Changes to an antibody Fv against ThiS

The target is the sulfur carrier protein ThiS from Pseudomonadota.

Target sequence: MQVTLNGEARVLPAGATLADLIAGLAQPPQWLATAVNGEFVPRASRAQRPLRDGDAVLTFQPITGG

Starting Fv, numbered sequentially along each chain: VH: EVQLVQSGAEVKKPGSSVKVSCKASGYTFSDSDISWVRQAPGQGLEWMGVIYIFYDATNYAQKFQGRVTITADESTSTAYMELSSLRSEDTAVYYCARGKDPMDFALQYWGQGTLVTVSS VL: NFMLTQPHSVSESPGKTVTISCTRSSGSIKNAPVQWYQQRPGSAPTTVIYENDKRPSGVPDRFSGSIDSSSNSASLTISGLKTEDEADYYCQSLEVRGLAIVFGGGTKLTVL

All structures and outcomes here are computed predictions, plausible but never checked by measurement.

1. Q: What does VH Asp31Glu/Thr58Ala do, given that the aspartate only grazes target Trp31 and the threonine target Ile63? A: The predicted effect is neutral, and the starting design remains the running best. Neither new residue holds a steady target contact, and VH Asp101 stops packing against target Arg43. The two original side chains probably contribute little.

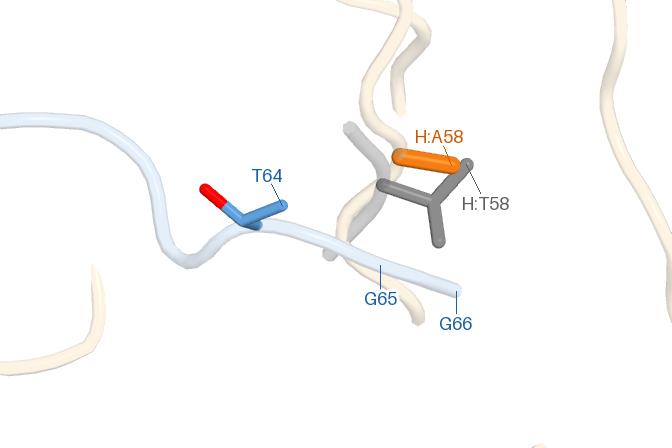
VH Thr58Ala, with the old side chain in gray, the new one in orange, and target Thr64, Gly65 and Gly66 in blue. The close-ups each come from a single predicted structure, whose polar contacts are dashed; some don't hold up in repeat predictions, and the text doesn't count them.

2. Q: VH Met103 lies against target Trp31, Leu32, Ala33 and Pro62, while VH Asp31 brushes that tryptophan. How does VH Asp31Glu/Met103Phe fare? A: The predicted effect is positive, and both changes enter the running best. The phenylalanine keeps the methionine's partners, and the glutamate rests on target Trp31. VH Tyr55 gains target Gln61 and VL Leu99 gains target Phe40, though VH Asp101 loses its packing with target Arg43. A rigid ring may suit this largely hydrophobic patch, but neither change is tested alone.

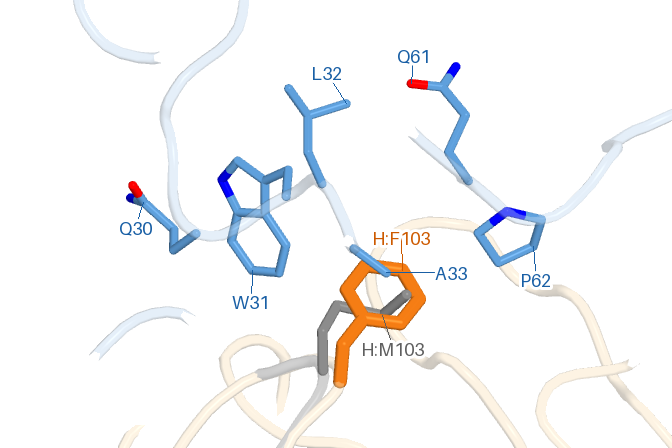
VH Met103Phe with target Trp31, Leu32, Ala33 and Pro62.

3. Q: What follows from VH Pro102Ser, which replaces a proline resting on target Gln30 and Trp31? A: This mutant has a negative predicted effect. The serine hydrogen-bonds to the target's Gln30 backbone and Arg43, and VH Asp101 packs against that arginine again. These gains may not repay the loss of proline's nonpolar surface and its stiffening of CDR-H3.

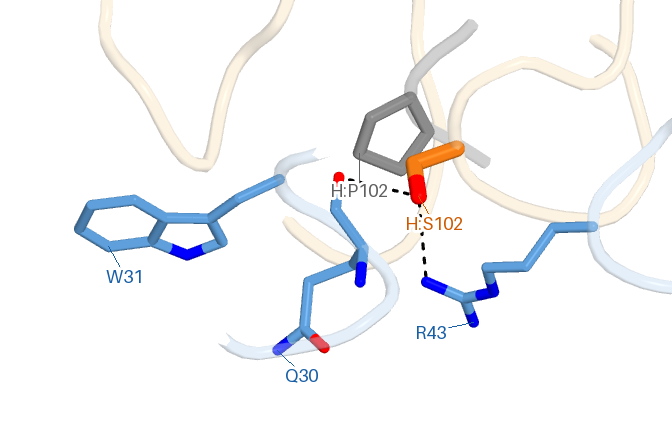
VH Pro102Ser with target Gln30, Trp31 and Arg43.

4. Q: VH Ala57 touches target Thr64, and VL Val96 touches target Phe40. What happens with VH Ala57Gly/VL Val96Leu? A: The predicted effect is negative. The Fv cannot be placed reliably on the target, so contacts offer no explanation. Glycine might loosen CDR-H2, but the two changes cannot be separated here.

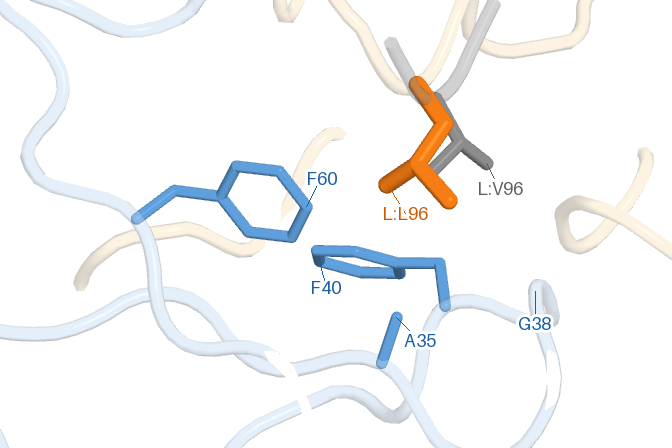
VL Val96Leu with target Ala35, Gly38, Phe40 and Phe60.

5. Q: What about VH Glu31Asp/VL Ala32Phe, where the glutamate lies on target Trp31 and the alanine just reaches target Phe40? A: Here the predicted effect is strongly negative, and no dependable arrangement of the complex emerges. Since the starting design accommodates the aspartate, crowding by the large new ring in CDR-L1 is a plausible, unproven cause.

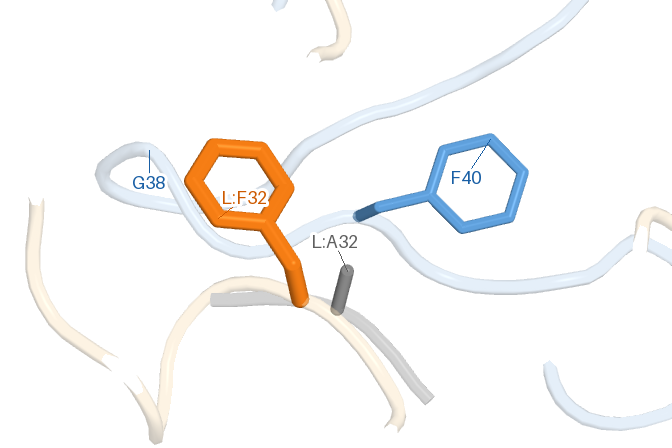
VL Ala32Phe beside target Gly38 and Phe40.

6. Q: VH Tyr52 meets target Pro62, and VH Phe103 covers target Trp31, Leu32, Ala33 and Pro62. What does VH Tyr52Gln/Phe103Thr bring? A: It brings a strongly negative predicted effect and leaves the Fv's position uncertain. Trading two aromatic rings for smaller polar groups probably strips away hydrophobic packing, though each change's share is unknown.

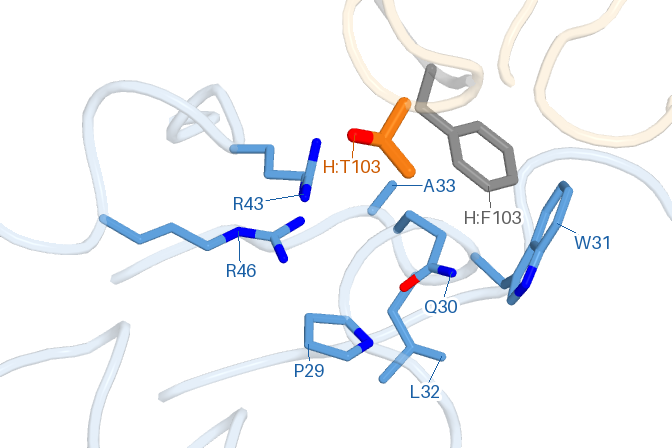
VH Phe103Thr with target Gln30, Trp31, Leu32, Ala33 and Arg43.

7. Q: How does VH Ser30Tyr/VL Ala32Asp compare, when the serine only skims target Trp31 and the alanine target Phe40? A: Its predicted effect is negative. The tyrosine settles against target Trp31, but the aspartate hardly engages target Phe40, and VL Leu99 loses its contact with that ring. A charge beside a hydrophobic ring may cost more than the added packing returns.

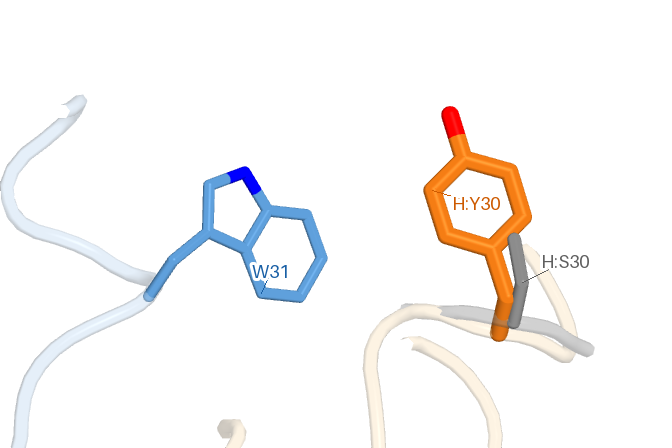
VH Ser30Tyr beside target Trp31.

8. Q: VH Tyr55 hydrogen-bonds to the target's Trp31 backbone and lies against its Trp31, Gln61 and Pro62, while VL Leu99 touches target Phe40. What comes of VH Tyr55Leu/VL Leu99Val? A: The predicted effect is strongly negative, with no trustworthy placement of the Fv. Leucine lacks tyrosine's hydroxyl and valine has less reach than leucine, so two parts of the interface may suffer at once.

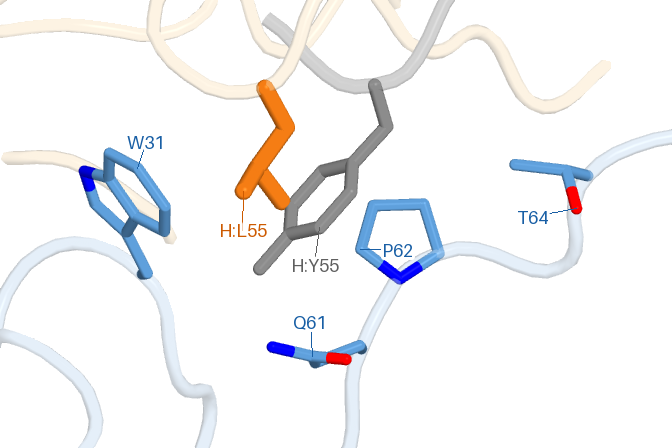
VH Tyr55Leu with target Trp31, Gln61, Pro62 and Thr64.

9. Q: VH Thr58 has no lasting target contact, and VL Leu99 sits against target Phe40. What does VH Thr58Ala/VL Leu99Met do? A: With a positive predicted effect, this mutant becomes the running best. The alanine makes no steady contact, and the methionine keeps target Phe40. Its flexible, unbranched chain may fit the ring more comfortably, although the contacts alone do not explain the gain or assign it to either change.

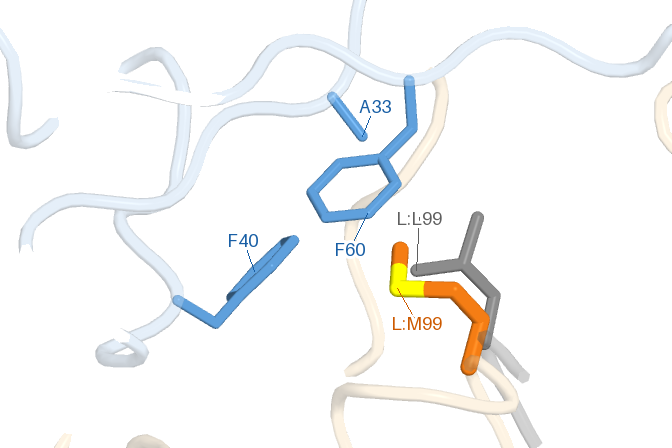
VL Leu99Met with target Ala33, Phe40 and Phe60.

10. Q: What happens in VH Tyr55Leu/VL Ala32Gly, which replaces the tyrosine on target Trp31, Gln61 and Pro62 and the alanine grazing target Phe40? A: The predicted effect is negative. The leucine retains target Trp31 and Pro62 but loses Gln61 and the backbone hydrogen bond. VH Pro102 leaves target Trp31, VL Met99 moves from target Phe40 to Pro62, and VL Lys30 forms a salt bridge with target Glu39. The lost interactions seem to outweigh the new ones.

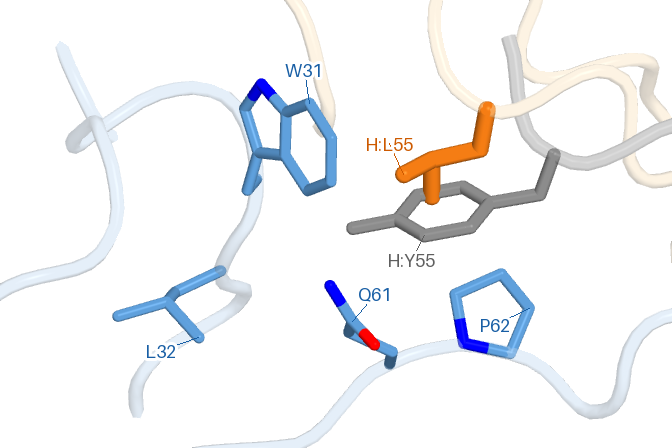
VH Tyr55Leu with target Trp31, Leu32, Gln61 and Pro62.

11. Q: VH Gly99 makes no steady target contact, while VH Pro102 touches target Trp31. How does VH Gly99Ser/Pro102Ala turn out? A: The pair's predicted effect is negative. The alanine still meets target Trp31 and VL Met99 gains target Phe60, so contacts do not account for the result. Glycine and proline have unusual backbone preferences, and either may help shape CDR-H3.

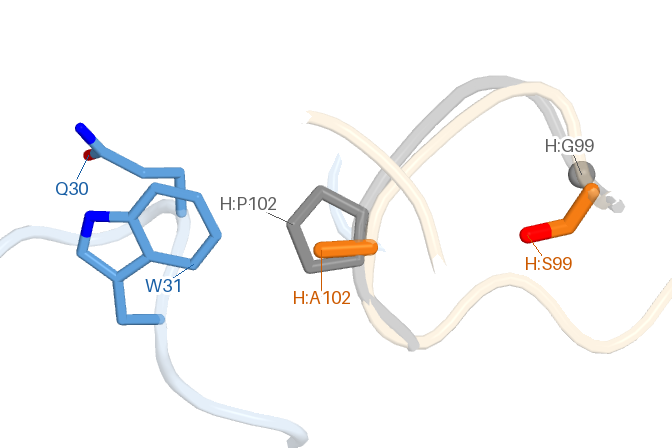
VH Gly99Ser/Pro102Ala with target Gln30 and Trp31.

12. Q: What of VL Asn52Asp/Val96Leu, where the asparagine has no stable target partner and the valine rests on target Phe40? A: The predicted effect is neutral, so neither change is kept. The aspartate finds no partner either, while the leucine spreads across target Gly38, Phe40 and Phe60. Leucine appears to fit, which hints that VH Ala57Gly is the difficulty in mutant 4.

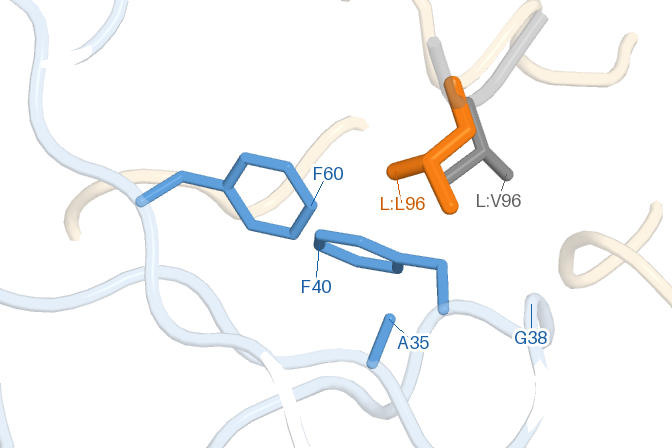
VL Val96Leu among target Ala35, Gly38, Phe40 and Phe60.

13. Q: What does VL Ala32Gly do alone, removing a methyl group that scarcely reaches target Phe40? A: The predicted effect is positive, and the change joins the running best. Glycine makes no steady target contact, so the benefit may come from extra room or backbone freedom in CDR-L1. This also points to VH Tyr55Leu as the harmful change in mutant 10.

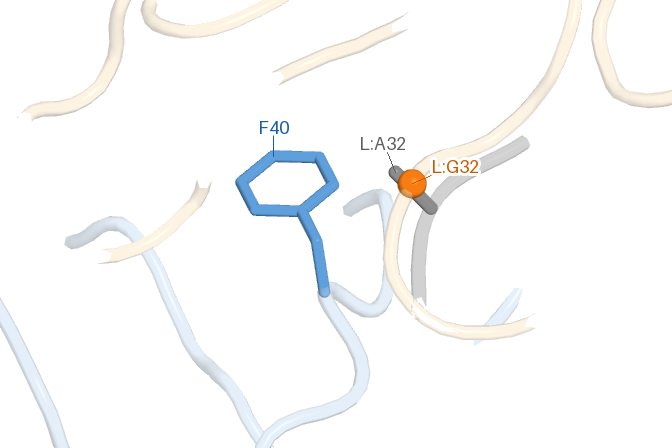
VL Ala32Gly beside target Phe40.

14. Q: VH Phe103 covers target Trp31, Leu32, Ala33 and Pro62, and VL Lys30 lightly touches target Glu39. What results from VH Phe103Met/VL Lys30Tyr? A: A strongly negative effect is predicted. The methionine keeps the same partners, and the tyrosine only brushes target Glu39. VL Met99 gains target Ala33 and Phe60, but VL Pro33 loses target Pro42 and VL Glu51 its hydrogen bond to target Ser45. Giving up both the phenyl ring and a positive charge near the target's glutamate may be responsible.

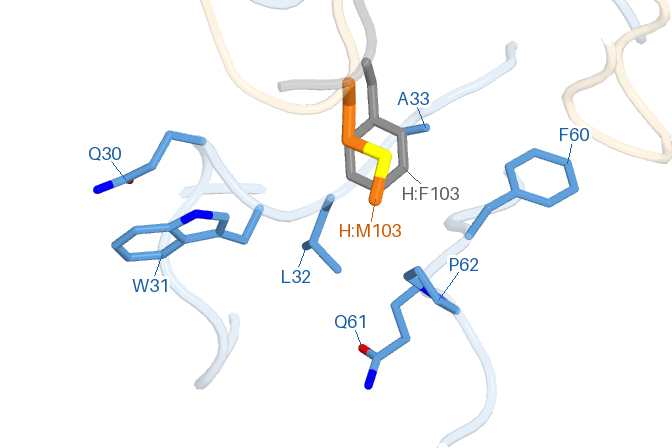
VH Phe103Met with target Trp31, Leu32, Ala33 and Pro62.

15. Q: VH Tyr55 now lies against target Trp31, Gln61, Pro62 and Thr64, still hydrogen-bonded to the tryptophan's backbone. How does VH Tyr55Arg fare? A: Its predicted effect is strongly negative. Arginine preserves the hydrogen bond but packs only with target Trp31 and Pro62. Despite some gains elsewhere, VH Pro102, VL Pro33 and VL Met99 lose target Trp31, Pro42 and Phe40, respectively. The hydrogen bond alone appears insufficient, and the flat, uncharged ring probably matters too.

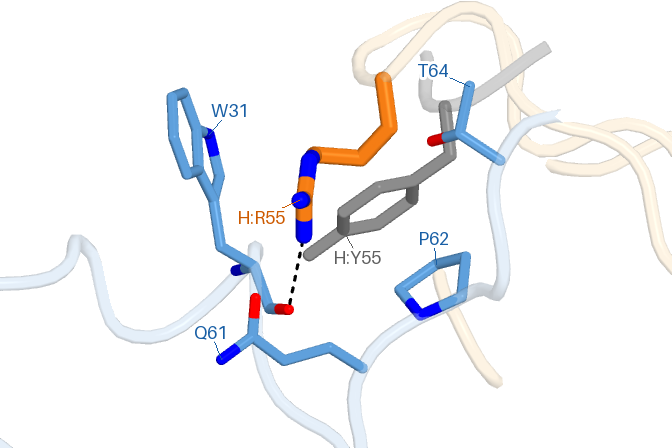
VH Tyr55Arg with target Trp31, Gln61, Pro62 and Thr64.

16. Q: What if VH Phe103Trp enlarges the ring on target Trp31, Leu32, Ala33 and Pro62? A: The predicted effect is negative. The new side chain trades packing against target Trp31 for a hydrogen bond to its backbone and extends to target Phe60 and Gln61. VL Pro33 loses target Pro42, and VL Glu51 its bond to target Ser45. The bulkier ring may shift the Fv out of a fit that phenylalanine allows.

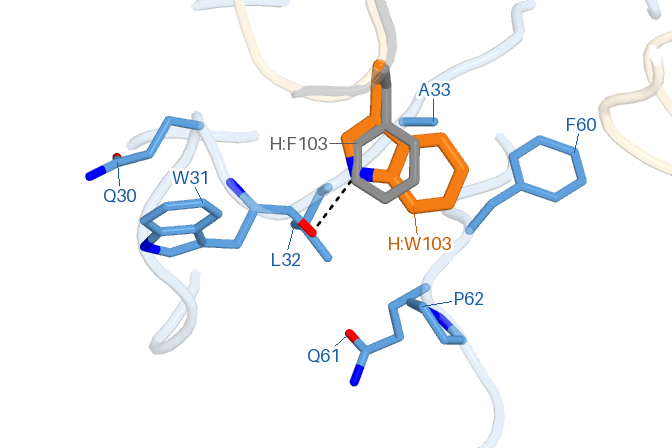
VH Phe103Trp with target Trp31, Leu32, Ala33, Phe60, Gln61 and Pro62.

17. Q: VH Ser30 grazes target Trp31, and VH Phe54 leans on it. What does VH Ser30Phe/Phe54Leu do? A: The predicted effect is positive, making this the running best. The new phenylalanine has no steady target contact, while the leucine meets target Gln30 and Trp31. VH Tyr55 gains a hydrogen bond to target Gln61, and VL Lys54 one to target Ser45, although VH Tyr55, VH Pro102 and VL Pro33 each lose some packing. The smaller leucine may let CDR-H2 settle better, but the credit belongs to the pair.

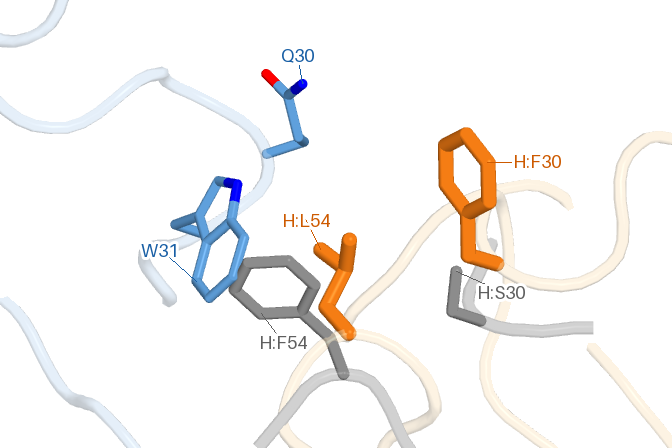
VH Ser30Phe/Phe54Leu with target Gln30 and Trp31.

The overall best is mutant 17, carrying VH Ser30Phe/Asp31Glu/Phe54Leu/Thr58Ala/Met103Phe and VL Ala32Gly/Leu99Met. Relative to the start, the predicted effect is strongly positive, and the interface is modelled with moderate confidence.

Final Fv: VH: EVQLVQSGAEVKKPGSSVKVSCKASGYTFFESDISWVRQAPGQGLEWMGVIYILYDAANYAQKFQGRVTITADESTSTAYMELSSLRSEDTAVYYCARGKDPFDFALQYWGQGTLVTVSS VL: NFMLTQPHSVSESPGKTVTISCTRSSGSIKNGPVQWYQQRPGSAPTTVIYENDKRPSGVPDRFSGSIDSSSNSASLTISGLKTEDEADYYCQSLEVRGMAIVFGGGTKLTVL

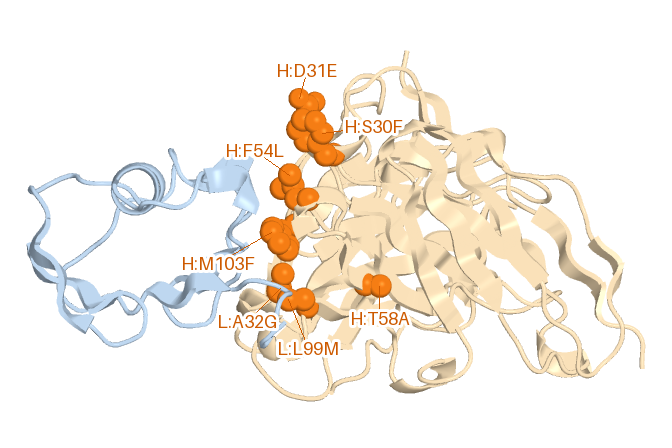
The whole final complex, with the target in pale blue, the Fv in pale orange and side chains that differ from the start as orange spheres.

The predictions favor a binder that covers two largely hydrophobic patches on ThiS. Around target Trp31, Leu32, Ala33 and Pro62, they favor phenylalanine at VH 103 and tyrosine at VH 55, which combines ring packing with hydrogen bonding, supported by VH Tyr52 and Leu54. Around target Phe40, the favored design supplies nonpolar side chains from VH Phe105 and VL Pro33, Leu94 and Val96, a backbone hydrogen bond from VL Asn31, and glycine at VL 32. Polar contacts complete the modelled interface: VH Asp101 pairs with target Arg43, VL Lys30 with target Glu39, and VL Glu51 and Lys54 with target Ser45.

The predictions argue against leucine or arginine at VH 55, tryptophan at VH 103 and serine in place of VH Pro102. Less certainly, because the changes come in pairs, they also disfavor threonine or methionine at VH 103, bulk or charge at VL 32, and the loss of VL Lys30. An extra contact is not enough to make a design better when it comes at the expense of existing packing.